The target was methylmalonyl-CoA epimerase, with the sequence: MRNIEHIGIAVKNLEEANKTYKAILGSEHYKTEEVETEGVSTSFFKIGESKIELLAATKEDSPIAKFIEKRGEGIHHIAFNVEDIKAEIERLKAEGFTLLNETPKPGADNKIVAFMHPKNGHGVLVELCQDKGPTTKEVYEDGMR

The starting antibody Fv, numbered sequentially along each chain, was: VH: QVQLQESGPGLVKPSETLSLTCTVSGFNDDYQIIHWVRQAPGKGLEWLGVIQIFISIHYNTPFTSRLTISVDTSKNQFSLKLSSVTAADTAVYYCARSEADDLAHWGQGTLVTVSS VL: EIVLTQSPDFQSVTPKEKVTITCRASQSVEKAVHWYQQKPDQSPKLLIKHATELQSGIPSRFSGSGSGTDFTLTINSLEAEDAATYYCQQVYNNPLTFGQGTKLEIK

Predicted complex (target, then binder):
Amino acid sequence: MRNIEHIGIAVKNLEEANKTYKAILGSEHYKTEEVETEGVSTSFFKIGESKIELLAATKEDSPIAKFIEKRGEGIHHIAFNVEDIKAEIERLKAEGFTLLNETPKPGADNKIVAFMHPKNGHGVLVELCQDKGPTTKEVYEDGMR
Amino acid sequence: QVQLQESGPGLVKPSETLSLTCTVSGFNDDYQIIHWVRQAPGKGLEWLGVIQIFISIHYNTPFTSRLTISVDTSKNQFSLKLSSVTAADTAVYYCARSEADDLAHWGQGTLVTVSS
Amino acid sequence: EIVLTQSPDFQSVTPKEKVTITCRASQSVEKAVHWYQQKPDQSPKLLIKHATELQSGIPSRFSGSGSGTDFTLTINSLEAEDAATYYCQQVYNNPLTFGQGTKLEIK
């Protein structure tokens, strides 16, 4: 693990949450991205080497809407930067953790990702992220987050 | 100990919507990964889609316009709806639960026949 | 879409013999292949995960091998109860896909 890449936060209203996090962080979000297939709109705030990602549902059957329905607003997941995602997956399996995917999948922001089951993280969904290269552009359209 | 049970009507008329429910029991947490798979009579297995509760939903490409997978989190009931059905949609429909990405637990399946 | 092609489609086999079923992927899927057994009028049953890992409760006569594009399910000393249809599945990329199946019958 190198650093926290981002914290994803489920929110009911993206415009209101953007104002709140602008006030907390002292800066604007630098982009908003919608993933139609997931029914989610995401605002991105940069802070140091890390990001805050505000996740709002755009559809009633969105995974984010279901999360909020069951758990309310709050931290949805924590993502960690890793240098070798396949090596980290194997290391975590050896430690007895459950991975939700053992083959890394495309994620947002030109990353490959894997998720660890929340039961192994005290109820927190953990994401592993690997950067695909020094120049990042989103090359994957799978909005899995 | 994990059990899955599909339910729904066995007969659906062409152009109507096929609607099925999968009830999942025997687990201790809210994060479930449920797949839908179908099998036409005498044919192989066809993956329809997956829901990872709170994370994502993915559909097989031919079904993206007709298929909806959803969950009622209060009942641990997963739903499949396939609109505008034809005779080609006649199949045994399975729900299956994965631990990670492997389909370790399957329901018994339910036959849905699309016929006038 | 990743296509999986199994071989053979059908095989009539003698008990106690070694049986080999192959699965070829249209592109590399690394080790992201699972194998399932389906007996008539039953749900599929997971046998092998990630190309080589035997599922808990599956007899040790079943084994899997391969990586990349070529995968093999082996039944070492076939038993009568192994008469079934066998499917490979890739979980490397969505959409997830199955092979067309290999039906084994007992002579």
């Amino acid at each position: 693990m190198r650093n926290i890449e981002h914290i994803g936060i489920a929110v009911k209203n993206l415009e209101e949450a953007n104002k709140t996090y602008k006030a907390i962080l002292g800066s604007e979000h630098y982009k908003t991205e919608e993933v139609e297939t997931e029914g989610v709109s995401t605002s991105f705030f940069k802070i140091g080497e890390s990001k805050i990602e505000l996740l709002a549902a755009t559809k009633e059957d969105s995974p984010i809407a279901k999360f909020i329905e069951k758990r309310g607003e709050g931290i949805h997941h924590i993502a960690f930067n890793v240098e070798d995602i396949k090596a980290e997956i194997e290391r975590l399996k050896a430690e007895g953790f459950t991975l939700l995917n053992e083959t890394p999948k495309p994620g947002a922001d030109n990353k490959i990702v894997a998720f660890m089951h929340p039961k192994n993280g005290h109820g927190v969904l953990v994401e592993l992220c690997q950067d695909k290269g020094p120049t990042t552009k989103e090359v994957y359209e799978d909005g899995m987050r | 100990q994990v059990q899955l049970q599909e339910s729904g009507p066995g007969l659906v008329k062409p152009s109507e919507t096929l609607s099925l429910t999968c009830t999942v029991s025997g687990f201790n947490d809210d994060y479930q990964i449920i797949h839908w798979v179908r099998q036409a009579p005498g044919k192989g297995l066809e993956w329809l889609g997956v829901i990872q509760i709170f994370i994502s939903i993915h559909y097989n490409t031919p079904f993206t316009s007709r298929l909806t997978i959803s969950v009622d989190t209060s009942k641990n009931q997963f739903s499949l709806k396939l609109s505008s059905v034809t005779a080609a949609d006649t199949a045994v429909y399975y729900c299956a639960r994965s631990e990670a990405d492997d389909l370790a637990h399957w329901g018994q399946g339910t036959l849905v026949t699309v016929s006038s | 879409e990743i296509v999986l092609t199994q071989s053979p489609d059908f095989q009539s086999v003698t008990p106690k013999e070694k049986v080999t079923i192959t699965c070829r992927a249209s592109q590399s899927v690394e080790k992201a292949v699972h194998w399932y057994q389906q007996k008539p009028d039953q749900s599929p049953k997971l046998l092998i995960k990630h190309a080589t890992e035997l599922q808990s409760g599956i007899p040790s006569r079943f084994s899997g091998s391969g990586s990349g594009t070529d995968f093999t399910l082996t039944i070492n000393s076939l038993e009568a109860e192994d008469a079934a249809t066998y499917y490979c599945q890739q979980v490397y990329n969505n959409p997830l896909t199955f092979g067309q199946g290999t039906k084994l019958e007992i002579k």

All structures were computer models, and the effects on binding were predicted from them rather than measured.

The first design changed heavy isoleucine 55 to glutamate and heavy isoleucine 57 to valine, a pair predicted to be neutral. In CDR-H2, Ile55 had rested against target Leu125 and Ile57 against target Pro63, whereas the new side chains only grazed the surface. Heavy Asp29 lost its hydrogen bond to target His117, but new contacts with target Lys66, Lys70 and Arg71 may have compensated. The starting antibody remained the reference, the best design so far.

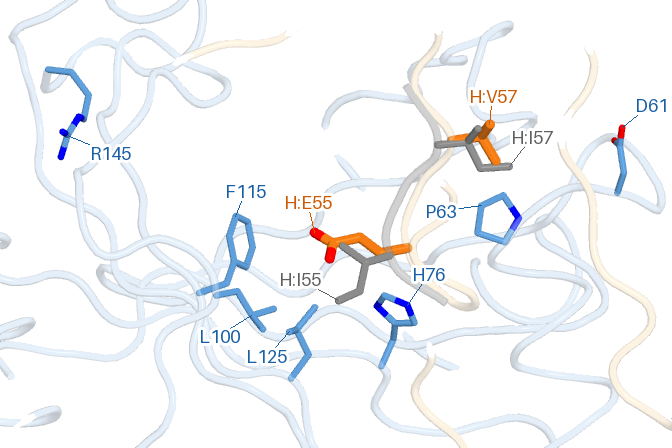
Heavy isoleucine 55 to glutamate and isoleucine 57 to valine near target Pro63, Phe115 and Leu125, with old side chains gray, new ones orange and target residues blue. In every panel, a dashed line is a polar contact in that particular model; the text follows the consensus of the predictions, so the two can differ.

With light asparagine 94 changed to tyrosine, the modelled interaction became stronger. The CDR-L3 asparagine had made no lasting contact, while the tyrosine lay against target Lys105, probably because an aromatic ring suits the long aliphatic stem of lysine. Heavy Asp30 also gained a salt bridge to target Lys70, and light Ala32 met target Thr103. This design became the reference.

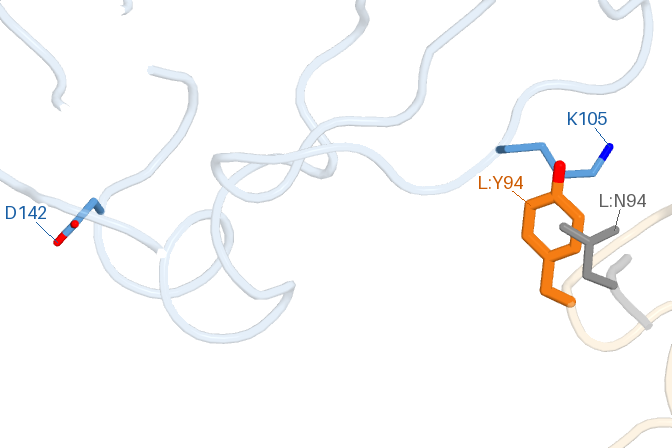
Light asparagine 94 to tyrosine, with target Lys105 and Asp142.

Changing heavy glutamine 52 to tryptophan left the computed interaction about the same. The CDR-H2 glutamine had only brushed target Pro63 and Leu100, and the larger indole covered target Leu100, Asn101 and Phe115. The contacts did not explain why this extra coverage brought no advantage, and the reference kept its glutamine.

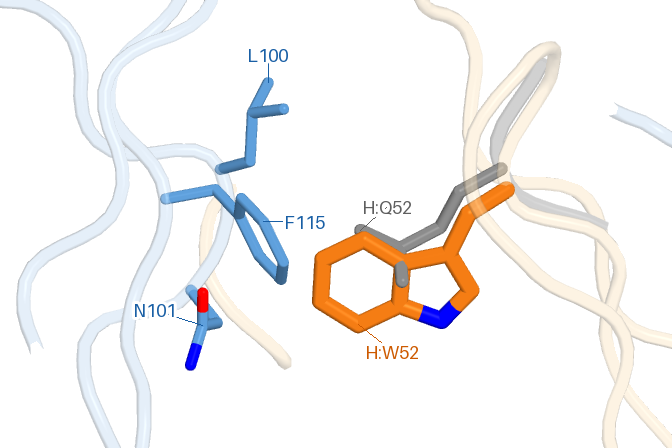
Heavy glutamine 52 to tryptophan, with target Leu100, Asn101 and Phe115.

Heavy alanine 100 to arginine, combined with light tyrosine 94 to serine, was predicted to be deleterious. The CDR-H3 arginine retained alanine's contact with target Glu102 and added a salt bridge to it, but brought positive charge near target Lys93. Light Ser94 gave up the ring's contact with target Lys105, and the backbone hydrogen bond from light Val91 to that lysine also disappeared. Either replacement could have been responsible, and neither was kept.

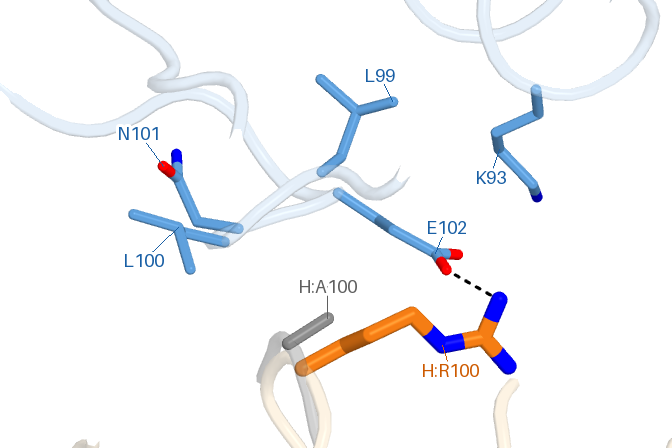
Heavy alanine 100 to arginine, with target Lys93, Asn101 and Glu102.

The modelled interaction weakened when heavy glutamine 52 to leucine was paired with heavy isoleucine 55 to valine. Heavy Leu52 scarcely reached target Leu100, and the shorter Val55 held on to target Leu125 but not Phe115. Salt bridging to target Lys70 and a hydrogen bond to the target Thr103 backbone were lost as well. New contacts with target Lys66, Glu69 and Lys119 apparently did not make up the difference, and the pair was dropped.

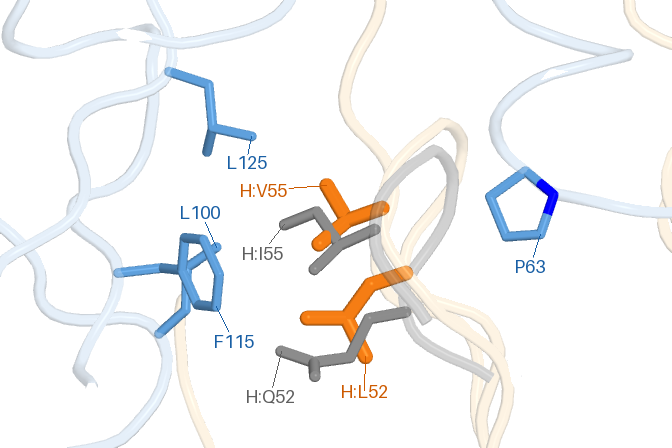
Heavy glutamine 52 to leucine and isoleucine 55 to valine, with target Leu100, Phe115 and Leu125.

Heavy aspartate 29 to histidine was computed to be unfavorable. Both CDR-H1 side chains touched target His117 and hydrogen-bonded to it, so the cost seemed to fall on their neighbors: heavy Asp30 lost its salt bridge to target Lys70, and heavy Tyr31 parted from target Leu125. The bulkier, largely uncharged histidine may have shifted the loop. Aspartate was retained.

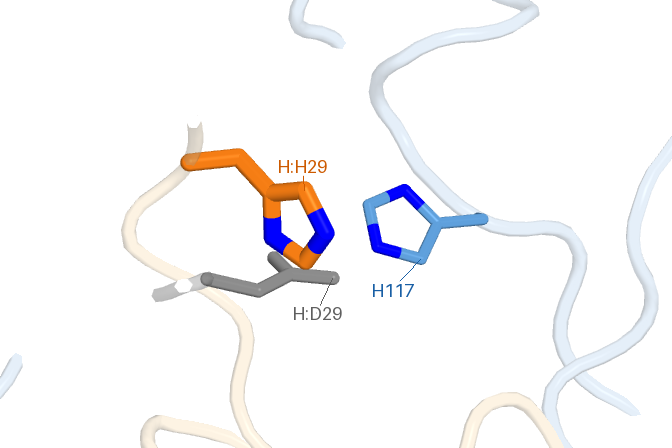
Heavy aspartate 29 to histidine, beside target His117.

The next design combined heavy tyrosine 31 to asparagine with light alanine 32 to threonine and was predicted to be harmful. The tyrosine had spanned a largely nonpolar target patch of Leu100, His117, Pro118 and Leu125. The small, polar asparagine managed only contact with Pro118 and a backbone hydrogen bond to His117, while heavy Asp29 and Asp30 lost target His117 and Lys70, respectively. Light Thr32 also made less contact with target Thr103 than alanine had. Loss of the ring was a plausible cause, though not isolated, and both replacements were discarded.

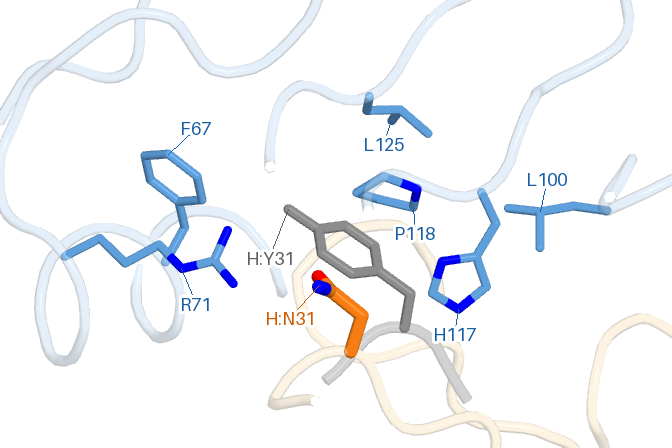
Heavy tyrosine 31 to asparagine, with target Leu100, His117, Pro118 and Leu125.

Heavy phenylalanine 54 to serine and light asparagine 93 to leucine were together predicted to be harmless. The phenylalanine had leaned on target helix residues Lys66, Phe67 and Lys70. Serine kept only Phe67 among these but preserved the backbone hydrogen bond to target His76, suggesting that the main chain mattered more here than the ring. Light Leu93 met target Pro106 just as asparagine had. The reference was unchanged.

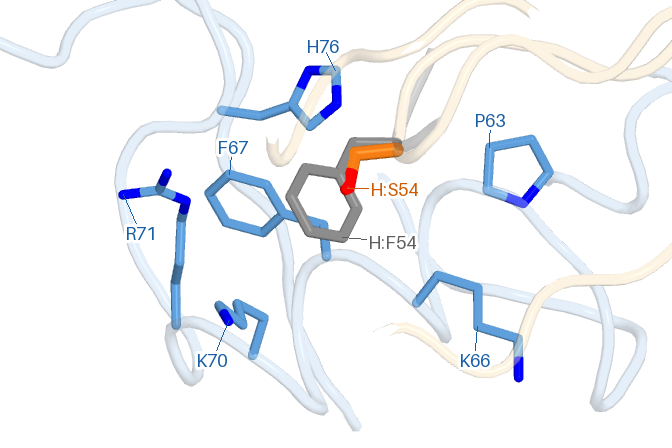
Heavy phenylalanine 54 to serine, with target Lys66, Phe67, Lys70 and His76.

Changing heavy serine 98 to alanine and heavy aspartate 102 to glycine strengthened the modelled interaction. Neither CDR-H3 position made steady contact with the target before or after, so the contacts offered no explanation. An altered loop conformation, or removal of negative charge from a loop facing target Glu102, might have contributed. Both replacements entered the reference.

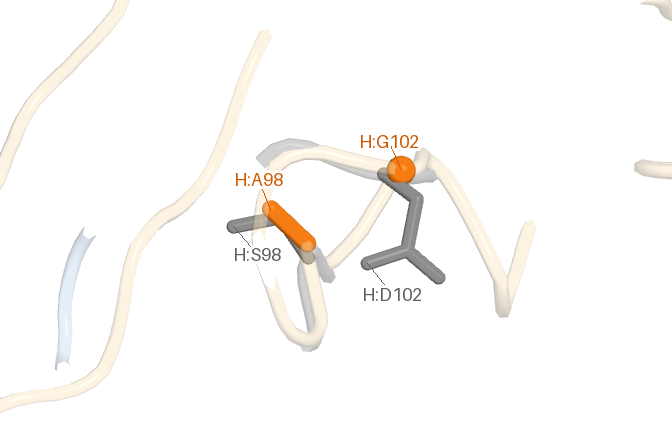
Heavy serine 98 to alanine and aspartate 102 to glycine, with no target residue near enough to be drawn.

For light glutamate 30 to aspartate with light leucine 96 to alanine, the predicted effect was neutral. The shorter CDR-L1 acid still formed the salt bridge to target Lys86, and light Leu96 had only a marginal contact with target Lys105 to lose. Light Asn93 separated from target Pro106 at no evident cost. Neither replacement was carried forward.

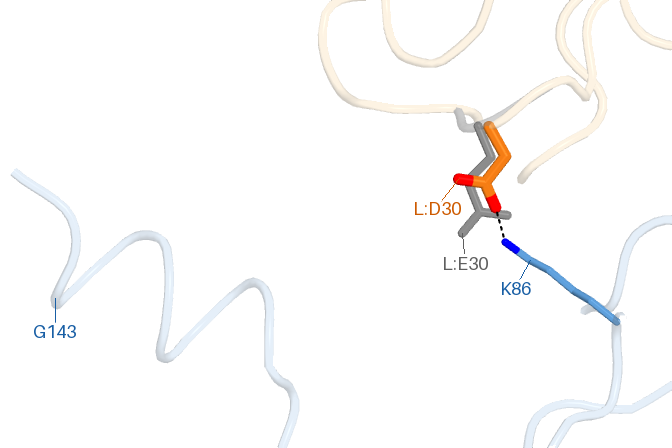
Light glutamate 30 to aspartate, with target Lys86 and Gly143.

Heavy aspartate 30 to glycine, together with heavy aspartate 101 to tyrosine, made the modelled interaction far weaker. Glycine could not maintain the salt bridges to target Lys70 and Arg71. Heavy Asp101 had hydrogen-bonded to the target backbone at Glu102 and Thr103 and to the Thr103 side chain, whereas the bulky tyrosine merely lay against target Lys93 and Glu102. Nearby contacts from heavy Ala100, light Ala32 and light Asn93 also vanished. Removing polar anchors at separate sites probably accounted for the size of the loss, although their shares were unresolved. Both aspartates stayed.

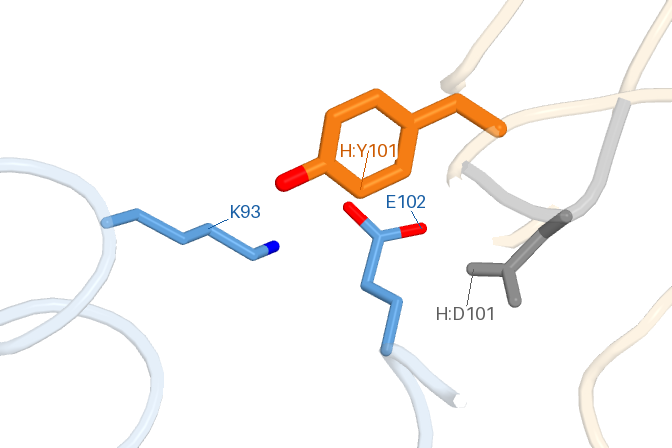
Heavy aspartate 101 to tyrosine near target Lys93 and Glu102, with the old binder superimposed on the new pose.

Light asparagine 93 to serine was predicted to be neutral. The asparagine had sat against target Pro106, while the smaller serine only skimmed target Lys105. As leucine had also been tolerated there, this position appeared to contribute little. The reference kept asparagine.

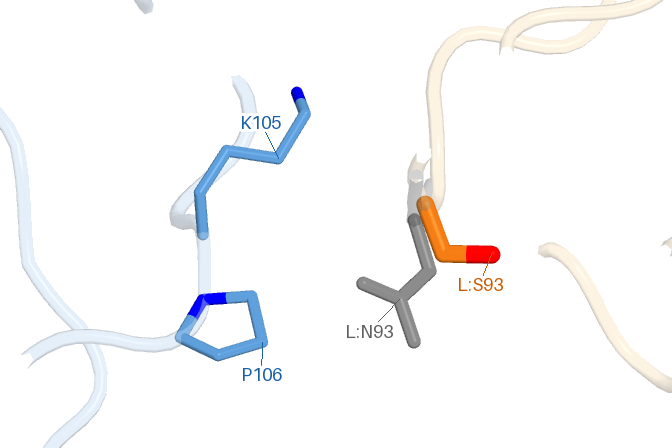
Light asparagine 93 to serine, with target Lys105 and Pro106.

Heavy glutamine 52 to tryptophan, this time with heavy isoleucine 53 to valine, was predicted to be beneficial. The indole again turned glancing contacts into coverage of target Leu100, Asn101 and Phe115, while neither residue at heavy position 53 engaged the target. Heavy Asp101 gained a salt bridge to target Lys105 but loosened its hold on Glu102 and Thr103, and heavy Tyr31 left target Leu100. Because tryptophan alone had been neutral, the gain may have depended on the valine or on the intervening CDR-H3 replacements. This design became the reference.

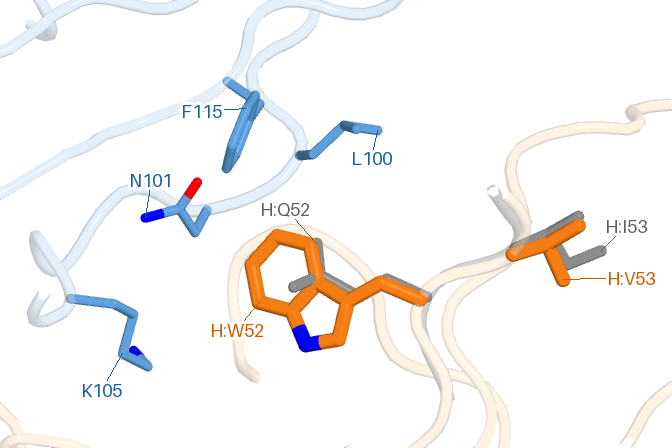
Heavy glutamine 52 to tryptophan and isoleucine 53 to valine, with target Leu100, Asn101, Lys105 and Phe115.

A design carrying heavy isoleucine 57 to leucine and light glutamate 30 to leucine showed little change in the computed interaction. Heavy Leu57 kept target Pro63 and also reached Glu38, and heavy Trp52 gained contact with target Lys105. Light Leu30 forfeited the salt bridge to target Lys86, which was therefore either of little value or offset by those gains. The pair was not adopted.

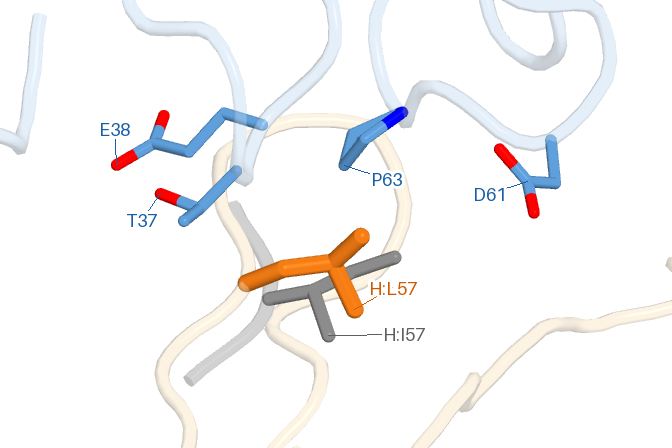
Heavy isoleucine 57 to leucine, with target Glu38 and Pro63.

Heavy serine 56 to methionine plus light valine 91 to aspartate was predicted to be harmless. Like serine, the methionine made only fleeting contact near target Glu38 and Pro63. Light Asp91 kept the backbone hydrogen bond to target Lys105 and added a salt bridge, but heavy Asp101 lost its own bridge to that lysine, so one acid seemed to substitute for the other. Heavy Trp52 also slipped off target Leu100. The reference stood.

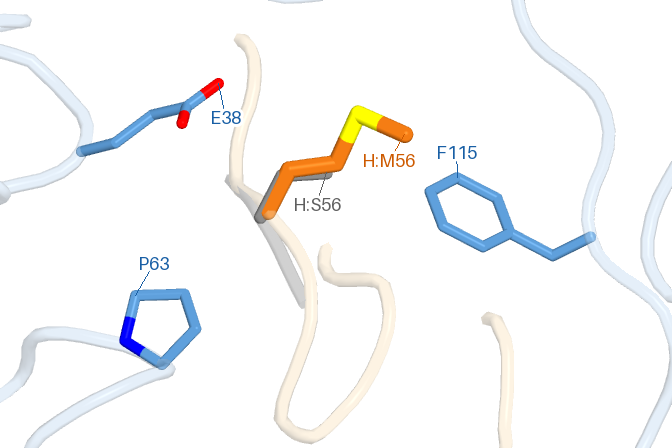
Heavy serine 56 to methionine, with target Glu38, Pro63 and Phe115.

Heavy isoleucine 55 to tyrosine with light valine 91 to alanine was computed to be unfavorable. The isoleucine had fitted against both target Phe115 and Leu125, but tyrosine retained only Phe115, and heavy framework Val71 no longer rested on target Lys66. Light Ala91 preserved the backbone hydrogen bond to target Lys105, making a poor fit of the ring the likelier cause. Neither replacement was retained.

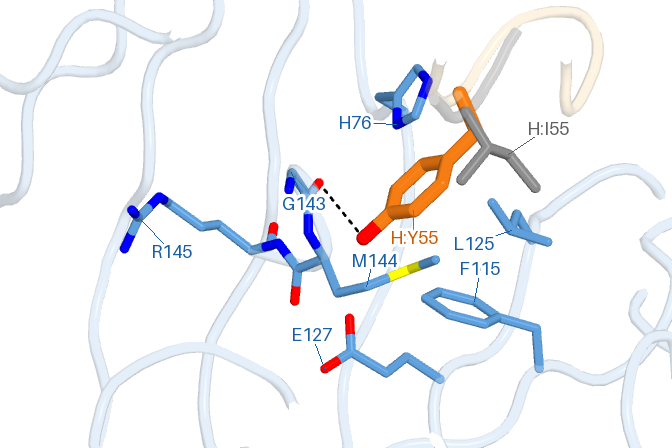
Heavy isoleucine 55 to tyrosine, with target His76, Phe115 and Leu125.

When heavy tyrosine 59 to arginine accompanied light valine 91 to alanine, the modelled interaction was essentially unchanged. Heavy position 59 stayed at the fringe near target Thr37, and light Ala91 again kept its bond to target Lys105. Heavy Asp101 traded its salt bridge to that lysine for added contact with target Glu102 and Thr103. The pair was not kept, but the tolerance of alanine here further implicated heavy Tyr55 in the preceding design.

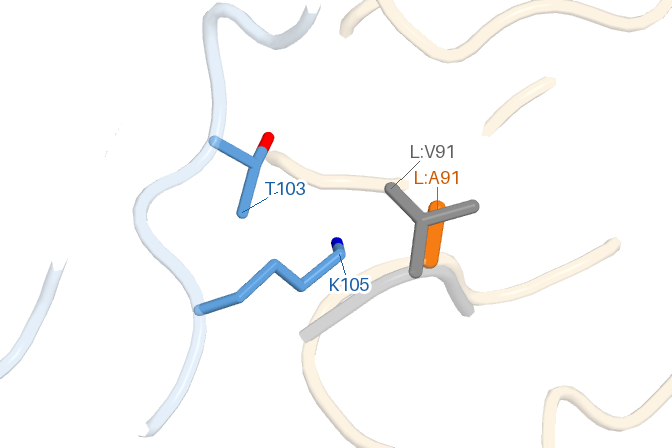
Light valine 91 to alanine, with target Thr103 and Lys105.

The best design carried heavy Trp52, Val53, Ala98 and Gly102 together with light Tyr94. Its interface was modelled with confidence, and its predicted interaction was far stronger than that of the starting antibody. Its sequence was: VH: QVQLQESGPGLVKPSETLSLTCTVSGFNDDYQIIHWVRQAPGKGLEWLGVIWVFISIHYNTPFTSRLTISVDTSKNQFSLKLSSVTAADTAVYYCARAEADGLAHWGQGTLVTVSS VL: EIVLTQSPDFQSVTPKEKVTITCRASQSVEKAVHWYQQKPDQSPKLLIKHATELQSGIPSRFSGSGSGTDFTLTINSLEAEDAATYYCQQVYNYPLTFGQGTKLEIK

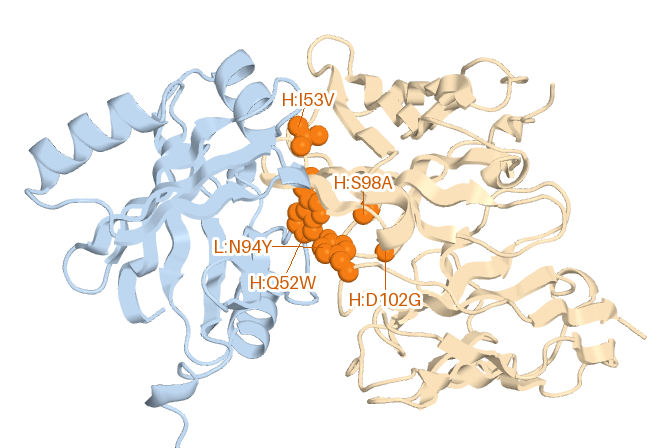
The final complex, with the target pale blue, the binder pale orange and the side chains that differ from the start as orange spheres.

Overall, the predictions favored nonpolar contact with target Leu100, Phe115, Pro118 and Leu125, flanked by acidic anchors. That surface was covered by heavy Tyr31, Ile33, Trp52 and Ile55, although the tryptophan accompanied a gain only alongside heavy Val53, Ala98 and Gly102, none of which made steady contact. Aspartate was preferred at heavy position 29, beside target His117, and apparently at heavy positions 30 and 101, facing target Lys70 and Arg71 and the stretch from Asn101 to Lys105, respectively. Target Lys105 was best served by an aromatic ring at light position 94, with no net benefit from a further acid.

Heavy position 54 and light position 91, which bonded through the backbone, accepted other side chains, as did heavy positions 56, 57 and 59 and light positions 30, 93 and 96. The predictions disfavored histidine at heavy position 29 and, most strongly, the joint removal of heavy Asp30 and Asp101. On the evidence of paired replacements only, they also argued against heavy Asn31, heavy Arg100, light Ser94, heavy Leu52, and valine or tyrosine at heavy position 55, where glutamate was nevertheless tolerated.